Binder design against Immunity protein 53 from Actinomycetes

Target sequence: MSAFRFVQDWYAAQCDGEWEHEFGMTIKTLDNPGWIFEIDIAHTSADGRRLTKALTEPGPARWIWSWCDGRKFGAACDPASLEDAFARFRAFIEKTL

Starting minibinder: QFSLKIRKKIEEYPDEFKEAFEMMEEMEEYAEELAEELDEDLVEELEEALEDFLEKMMEFDDPEVMSYFIQYYAYYRSALNEFEEALENQ

Computed backbone of the complex, before any changes:
């Protein structure tokens, strides 16, 4: 299963008629350039789970910055690494970081 | 030469950006000198500058600000790795 499909399926699983009215996710571009991906984990089974800010470099001049404060997971990355940023979220949810 | 995007961010958070901006200029200067003539002491200086810059970036809380500076960190870190390999092959 692709990391993108994991994120899509995870979000759909949180939608119960209530959660999605207060919480959600955003994916947008950065003019650096790059991507930023943020998704709420509050009131889900991952609620309160933290990730200390971490830099991952999957290749030359490629970068992913990921974090979670217990309520929201976030990752930012270079223009070519969005799938890898989604993979960081999957690993965070699956507890394989 | 810094982009207009850097100048706009500085206008929003001038004190927070000043030191990081100076660190970026320092890294650029070391990398430019190394690109003209490889020097083991300068490679060490660039490595130390990169470590200091990464530590400075960890103080920022705004993800867009962090992402802005990280792209330069990744660029000069990649350059450092190439310079280190060149030294080993001399």

All structures and binding outcomes here are computed predictions, and none has been tested experimentally.

1. The binder bearing M58G is predicted to underperform the parent, the best design so far. Met58, in binder helix 3, rests against target Lys53 and Trp65 and hydrogen-bonds to Lys53 through its backbone. With glycine, no reliable complex emerges. Losing the side chain and loosening the helix could both contribute.

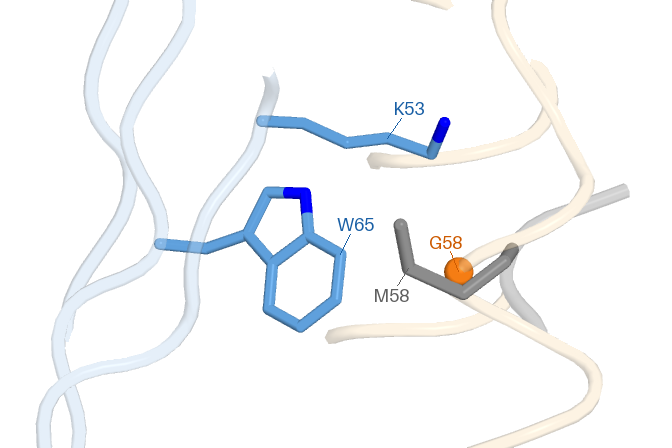
M58G near target Lys53 and Trp65, with the old side chain gray, the new one orange and target residues blue. Each close-up shows one of several predicted models, with close polar atoms joined by dashes; the text counts only contacts that most of the models share.

2. Calculations indicate that F60I/S67L/Y73F disfavors complex formation. In the parent, the backbone of loop residue Phe60 bonds to target Lys53, while in helix 4 Ser67 meets target Trp63 and Tyr73 meets target Leu55. The variant has no dependable placement, so the responsible replacement is unclear.

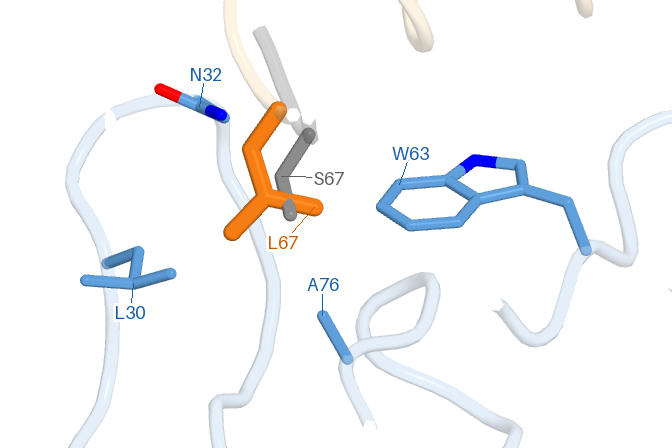
S67L amid target Leu30, Asn32, Trp63 and Ala76.

3. The K5Y/S67I/Y73V variant is expected to bind far less strongly than the parent. Lys5, in helix 1, only grazes target Asp31, whereas Ser67 and Tyr73 lie against the target's strands. Again the binder finds no convincing position. Crowding at 67 beside target Trp63 is a plausible shared cause, although both variants also alter Tyr73.

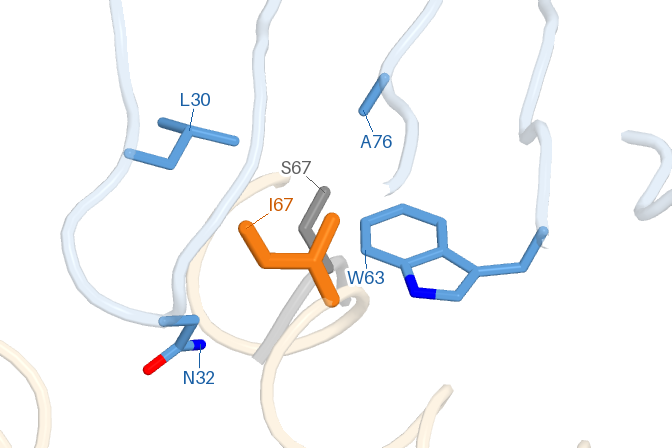
S67I amid target Leu30, Asn32, Trp63 and Ala76.

4. A74E is probably indistinguishable from the parent in predicted affinity. Ala74, in helix 4, nestles against target Ala61 and Trp63. Glutamate gives up that packing and brings its negative charge near target Glu57, and binder Tyr68 leaves target Asn32. These contacts do not explain the tolerance, and the replacement is not kept.

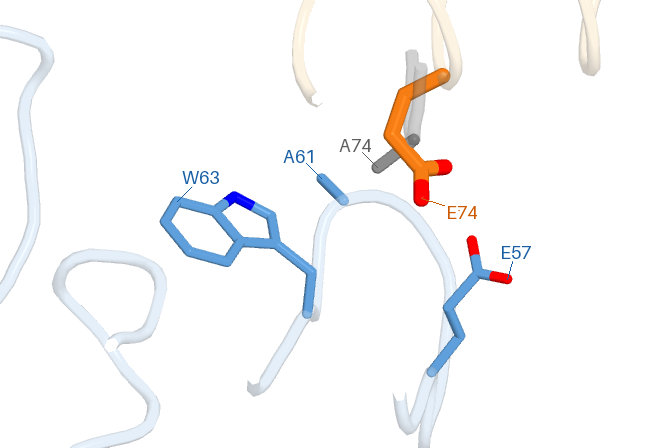
A74E beside target Glu57, Ala61 and Trp63.

5. Y68H, as modeled, appears to leave binding unaffected. Histidine lies against target loop residue Asn32 just as tyrosine does, suggesting that either ring serves at this helix 4 position. The parent keeps Tyr68.

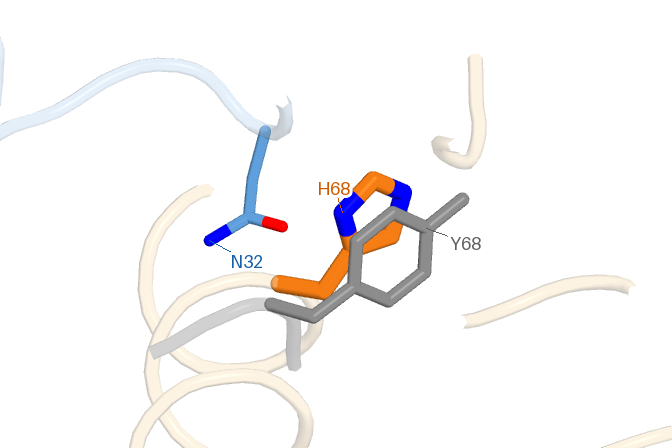
Y68H beside target Asn32.

6. The binder bearing M57I is predicted to outperform the parent. Neither side chain at this helix 3 position holds a steady target contact. Elsewhere, binder Pro63 gains packing against target Trp65, while Met58 loses it and Tyr68 leaves target Asn32. Any benefit is probably indirect, perhaps through how the helices settle together. M57I is carried forward.

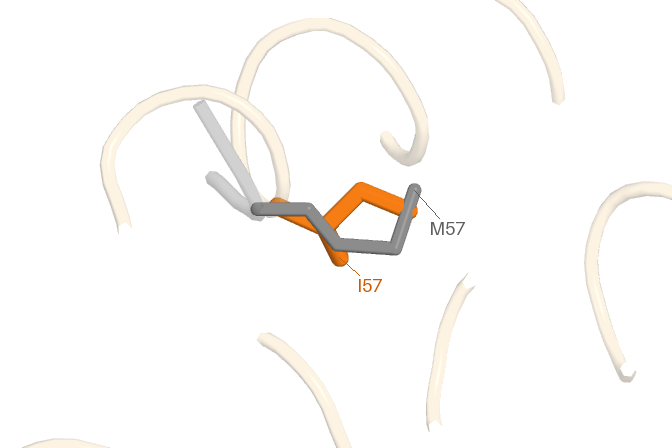
M57I, with no target residue close enough to be drawn.

7. Calculations indicate that S67A disfavors complex formation. In this parent, Ser67 both touches target Trp63 and hydrogen-bonds to target Trp65. Alanine keeps only the packing, and binder Ser78 withdraws from target Pro60 and Ala61. The hydroxyl therefore seems useful here, and a new salt bridge from binder Glu64 to target Lys28 does not make up the difference.

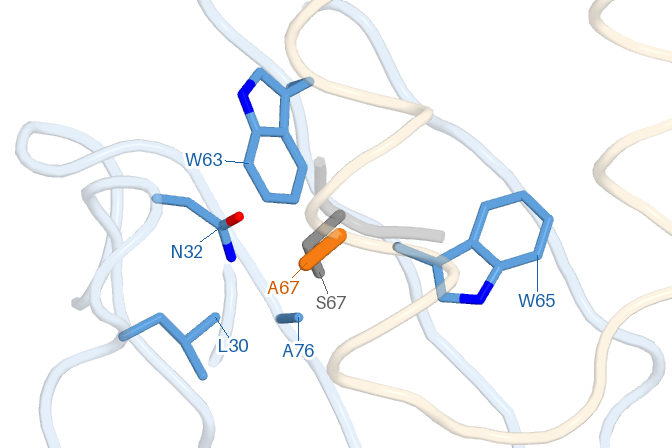
S67A amid target Leu30, Asn32, Trp63, Trp65 and Ala76.

8. The M66W/S67Y/A74M variant is expected to bind far less strongly than the parent. All three replacements enlarge helix 4 side chains that already meet the target: Met66 at Lys53 and Trp65, Ser67 at both Trp63 and Trp65, and Ala74 at Ala61 and Trp63. No credible complex forms, probably because the combined bulk keeps the helix from seating.

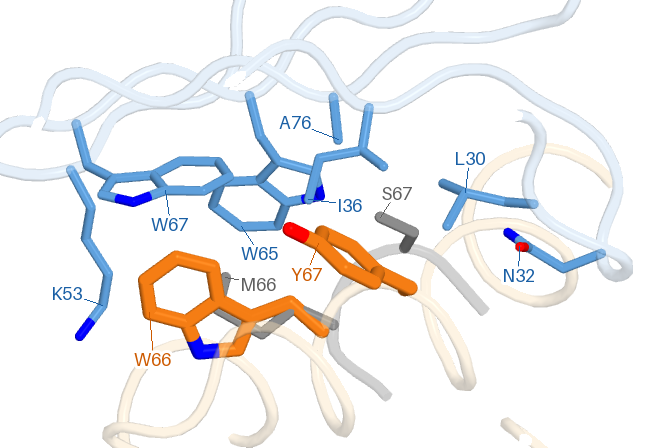
S67Y and M66W among target Leu30, Asn32, Ile36, Lys53, Trp65, Trp67 and Ala76.

9. M58A/M66L/Q71N is probably looser than the parent, by prediction. Ala58 retains the backbone bond to target Lys53, and Leu66 preserves methionine's contacts. In helix 4, Asn71 keeps glutamine's bond to the target Asn32 backbone and adds bonds to target Pro33 and Trp63. However, binder Pro63 loses target Trp65, and Ala74 loses target Ala61 and Trp63. The added polar contacts may not repay that lost packing.

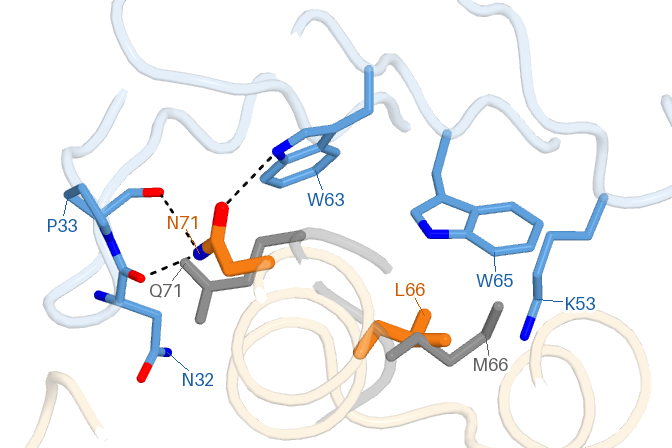
Q71N and M66L with target Asn32, Pro33, Lys53, Trp63 and Trp65.

10. I6M, as modeled, appears to leave binding unaffected. Ile6, in helix 1, brushes target Asp31 and Asn32, and methionine brushes only Asn32. So marginal a contact probably matters little, and the parent stands.

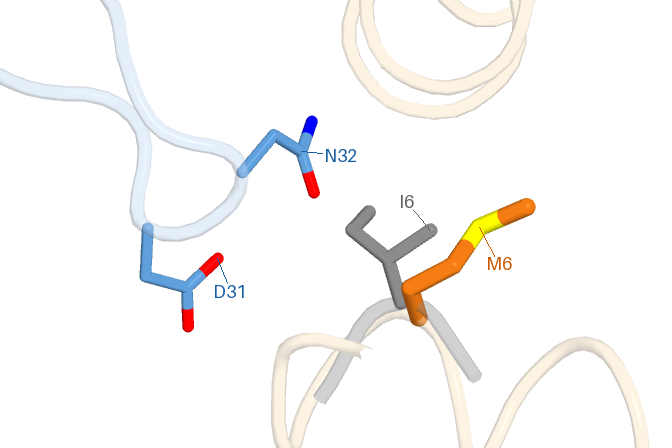
I6M near target Asp31 and Asn32.

11. The binder bearing I70S is predicted to outperform the parent. Ile70, in helix 4, presses on target Leu55, Trp63 and Trp65. Serine gives up Leu55, stays against Trp63 and hydrogen-bonds to Trp65. Helix 1 also shifts its contacts, with Lys5 forming a salt bridge to target Asp31 and Ser3 and Ile6 engaging target Asn32. A small polar side chain may let the binder sit closer while satisfying the tryptophan's ring NH. I70S is carried forward.

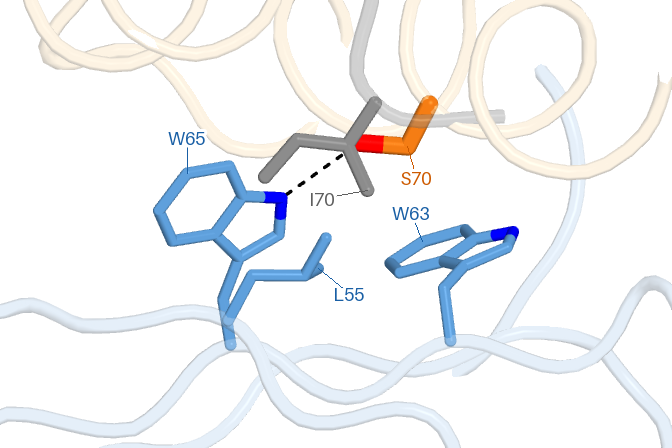
I70S against target Leu55, Trp63 and Trp65.

12. Calculations indicate that F60R/E64A/Y68M strongly disfavors complex formation. Arg60 keeps the backbone bond to target Lys53. Glu64, in helix 4, packs against target Leu30 and Asp31 and hydrogen-bonds to Asp31 and Asn32, whereas alanine retains only a bond from its backbone to Asn32. Met68 still touches Asn32 but lacks Tyr68's backbone bond to it, and binder Lys5 loses its salt bridge. A weakened hold on this target loop is a likely cause, though no replacement is isolated.

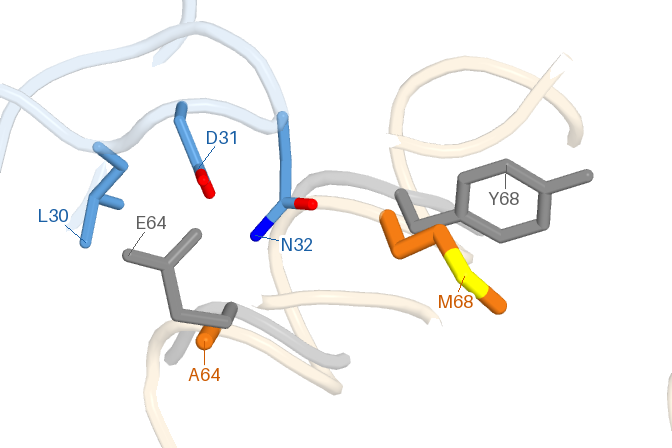
E64A and Y68M beside target Leu30, Asp31 and Asn32.

13. The Y73L/A74I/S78P variant is expected to bind less strongly than the parent. Leu73 still meets target Leu55, Ile74 extends alanine's packing to target Glu57, and binder Arg77 gains a salt bridge with Glu57. Pro78 loses serine's bond to the target Ala61 backbone. Proline may also distort helix 4, which could outweigh the added contacts.

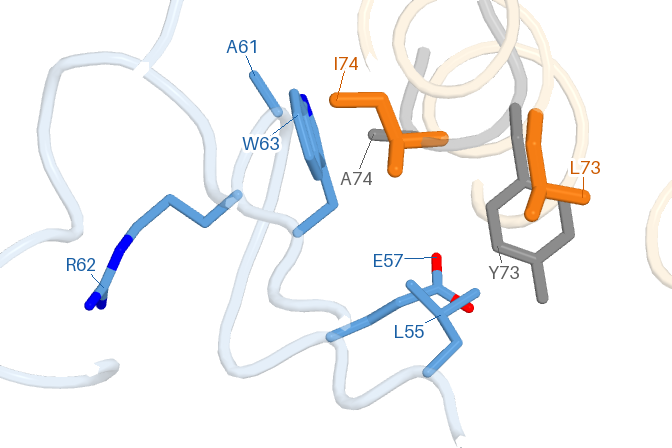
A74I and Y73L with target Leu55, Glu57, Ala61, Arg62 and Trp63.

14. I6F/M66L/S78A is probably tighter than the parent, by prediction. Phe6 takes over isoleucine's contact with target Asn32, Leu66 keeps target Trp65 but releases Lys53, and Ala78 merely skims target Ala61. Binder Ser67 gains packing on Asn32 and a bond to the target Pro33 backbone, while Lys5 loses its salt bridge. Better seating of helix 4 is possible, and alanine favors a helix, but the credit cannot be divided. All three replacements are carried forward.

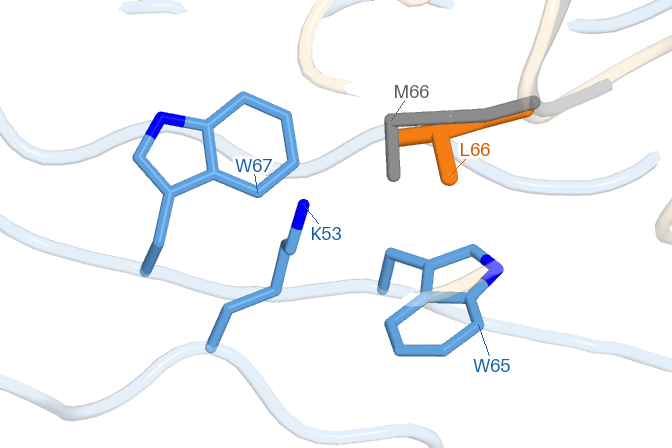
M66L beside target Lys53, Trp65 and Trp67.

15. S67A/Q71T/A74S, as modeled, appears to leave binding unaffected. Ala67 still touches target Asn32 and Trp63 but loses serine's bonds to the backbone of target Asn32 and Pro33, and Thr71 loses glutamine's bond to Asn32. Ser74 adds a bond to the target Ala61 backbone and packing on Trp63, which may compensate. Unlike in variant 7, Ser70 now supplies the bond to target Trp65, perhaps making Ala67 easier to accept. The parent stands.

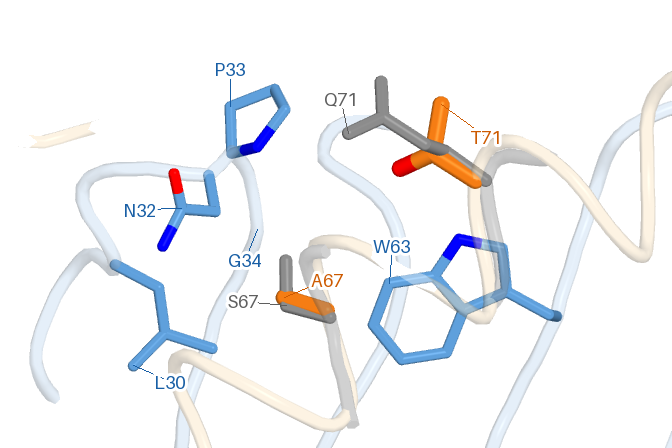
S67A and Q71T with target Leu30, Asn32, Pro33, Gly34 and Trp63.

16. The binder bearing S3G is predicted to perform like the parent. Ser3, in helix 1, scarcely reaches target Asp31, while glycine bonds to target Asn32 through its backbone. Binder Phe6, Glu64 and Ser67 each give up a contact with Asn32, and Ala74 gains target Trp63. The exchanges seem to balance, and Ser3 stays.

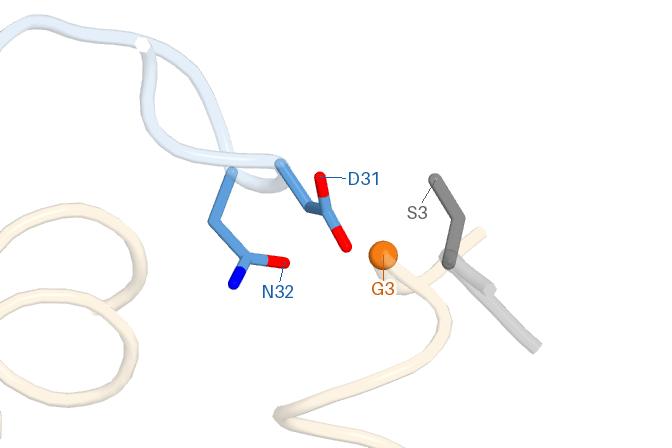
S3G near target Asp31 and Asn32.

17. Calculations indicate that S70R strongly disfavors complex formation. Ser70 fits against target Trp63 and bonds to Trp65, whereas arginine yields no trustworthy complex. Although arginine can stack on tryptophan, a site that accepts isoleucine and prefers serine probably lacks room for a long, charged side chain.

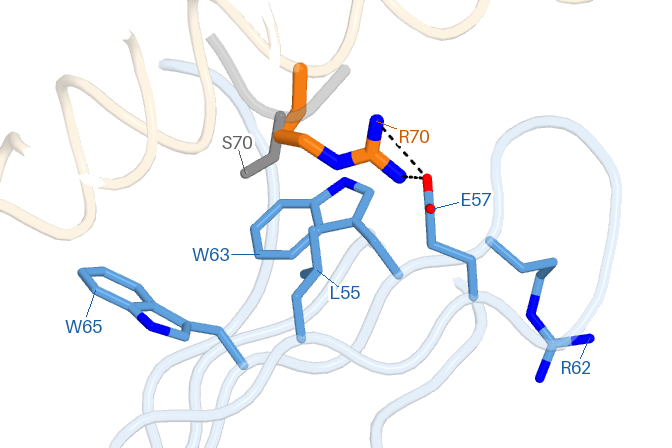
S70R amid target Leu55, Glu57, Arg62, Trp63 and Trp65.

18. The E64L variant is expected to bind less strongly than the parent. Leucine removes the like-charge pairing with target Asp31 and still engages target Asn32, but loses glutamate's packing on target Leu30 and Asp31 and its bonds to the loop backbone. Binder Pro63 also leaves Leu30. A carboxylate can accept hydrogen bonds from backbone NH groups, which seems worth the nearby repulsion, consistent with variant 12.

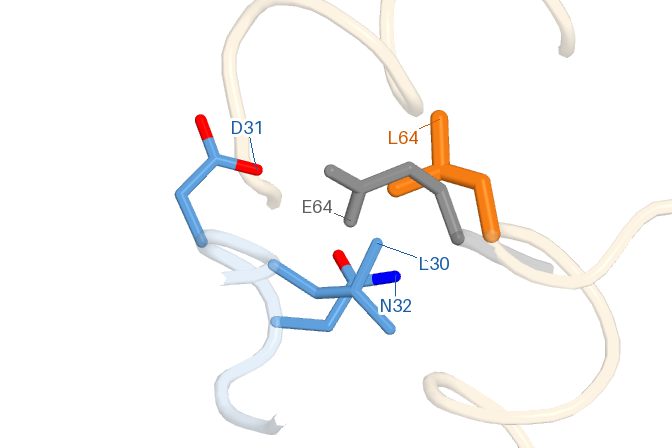
E64L beside target Leu30, Asp31 and Asn32.

The best design overall is variant 14, which carries I6F/M57I/M66L/I70S/S78A. It is predicted to bind far better than the starting design, with a confidently modeled interface.

Final sequence: QFSLKFRKKIEEYPDEFKEAFEMMEEMEEYAEELAEELDEDLVEELEEALEDFLEKIMEFDDPEVLSYFSQYYAYYRAALNEFEEALENQ

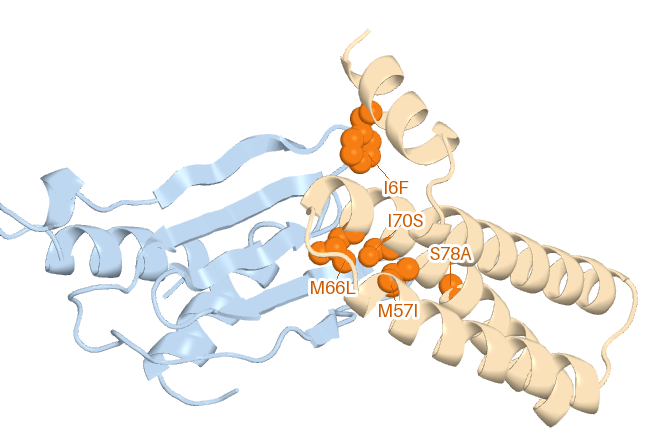
The whole final complex, with the target pale blue, the binder pale orange and side chains that differ from the start as orange spheres.

The predictions favor a binder that lays helix 4 across target Trp63 and Trp65, with small side chains at binder positions 67 and 70. Serine is preferred at 70 and is the best-supported choice at 67. Nonpolar Leu54, Ile57, Met58 and Leu66 gather around target Trp65, while binder Pro63 covers target Leu30 and Ile36, Tyr73 covers target Leu55, and Ala74 meets target Ala61.

The target's loops appear to want polar partners. Binder Glu64, Ser67 and Gln71 hydrogen-bond to the loop spanning target Asp31 to Pro33, with Glu64 supported by a single replacement. Target Lys53 bonds to the backbone of binder Met58 and Phe60 and forms a salt bridge with binder Asp61. Binder positions 3, 6, 68 and 74 tolerate some variation.

The predictions argue against glycine at 58, nonpolar side chains at 64 and arginine at 70. Bulk at 67 and proline at 78 also look unfavorable, although both appear only alongside other replacements.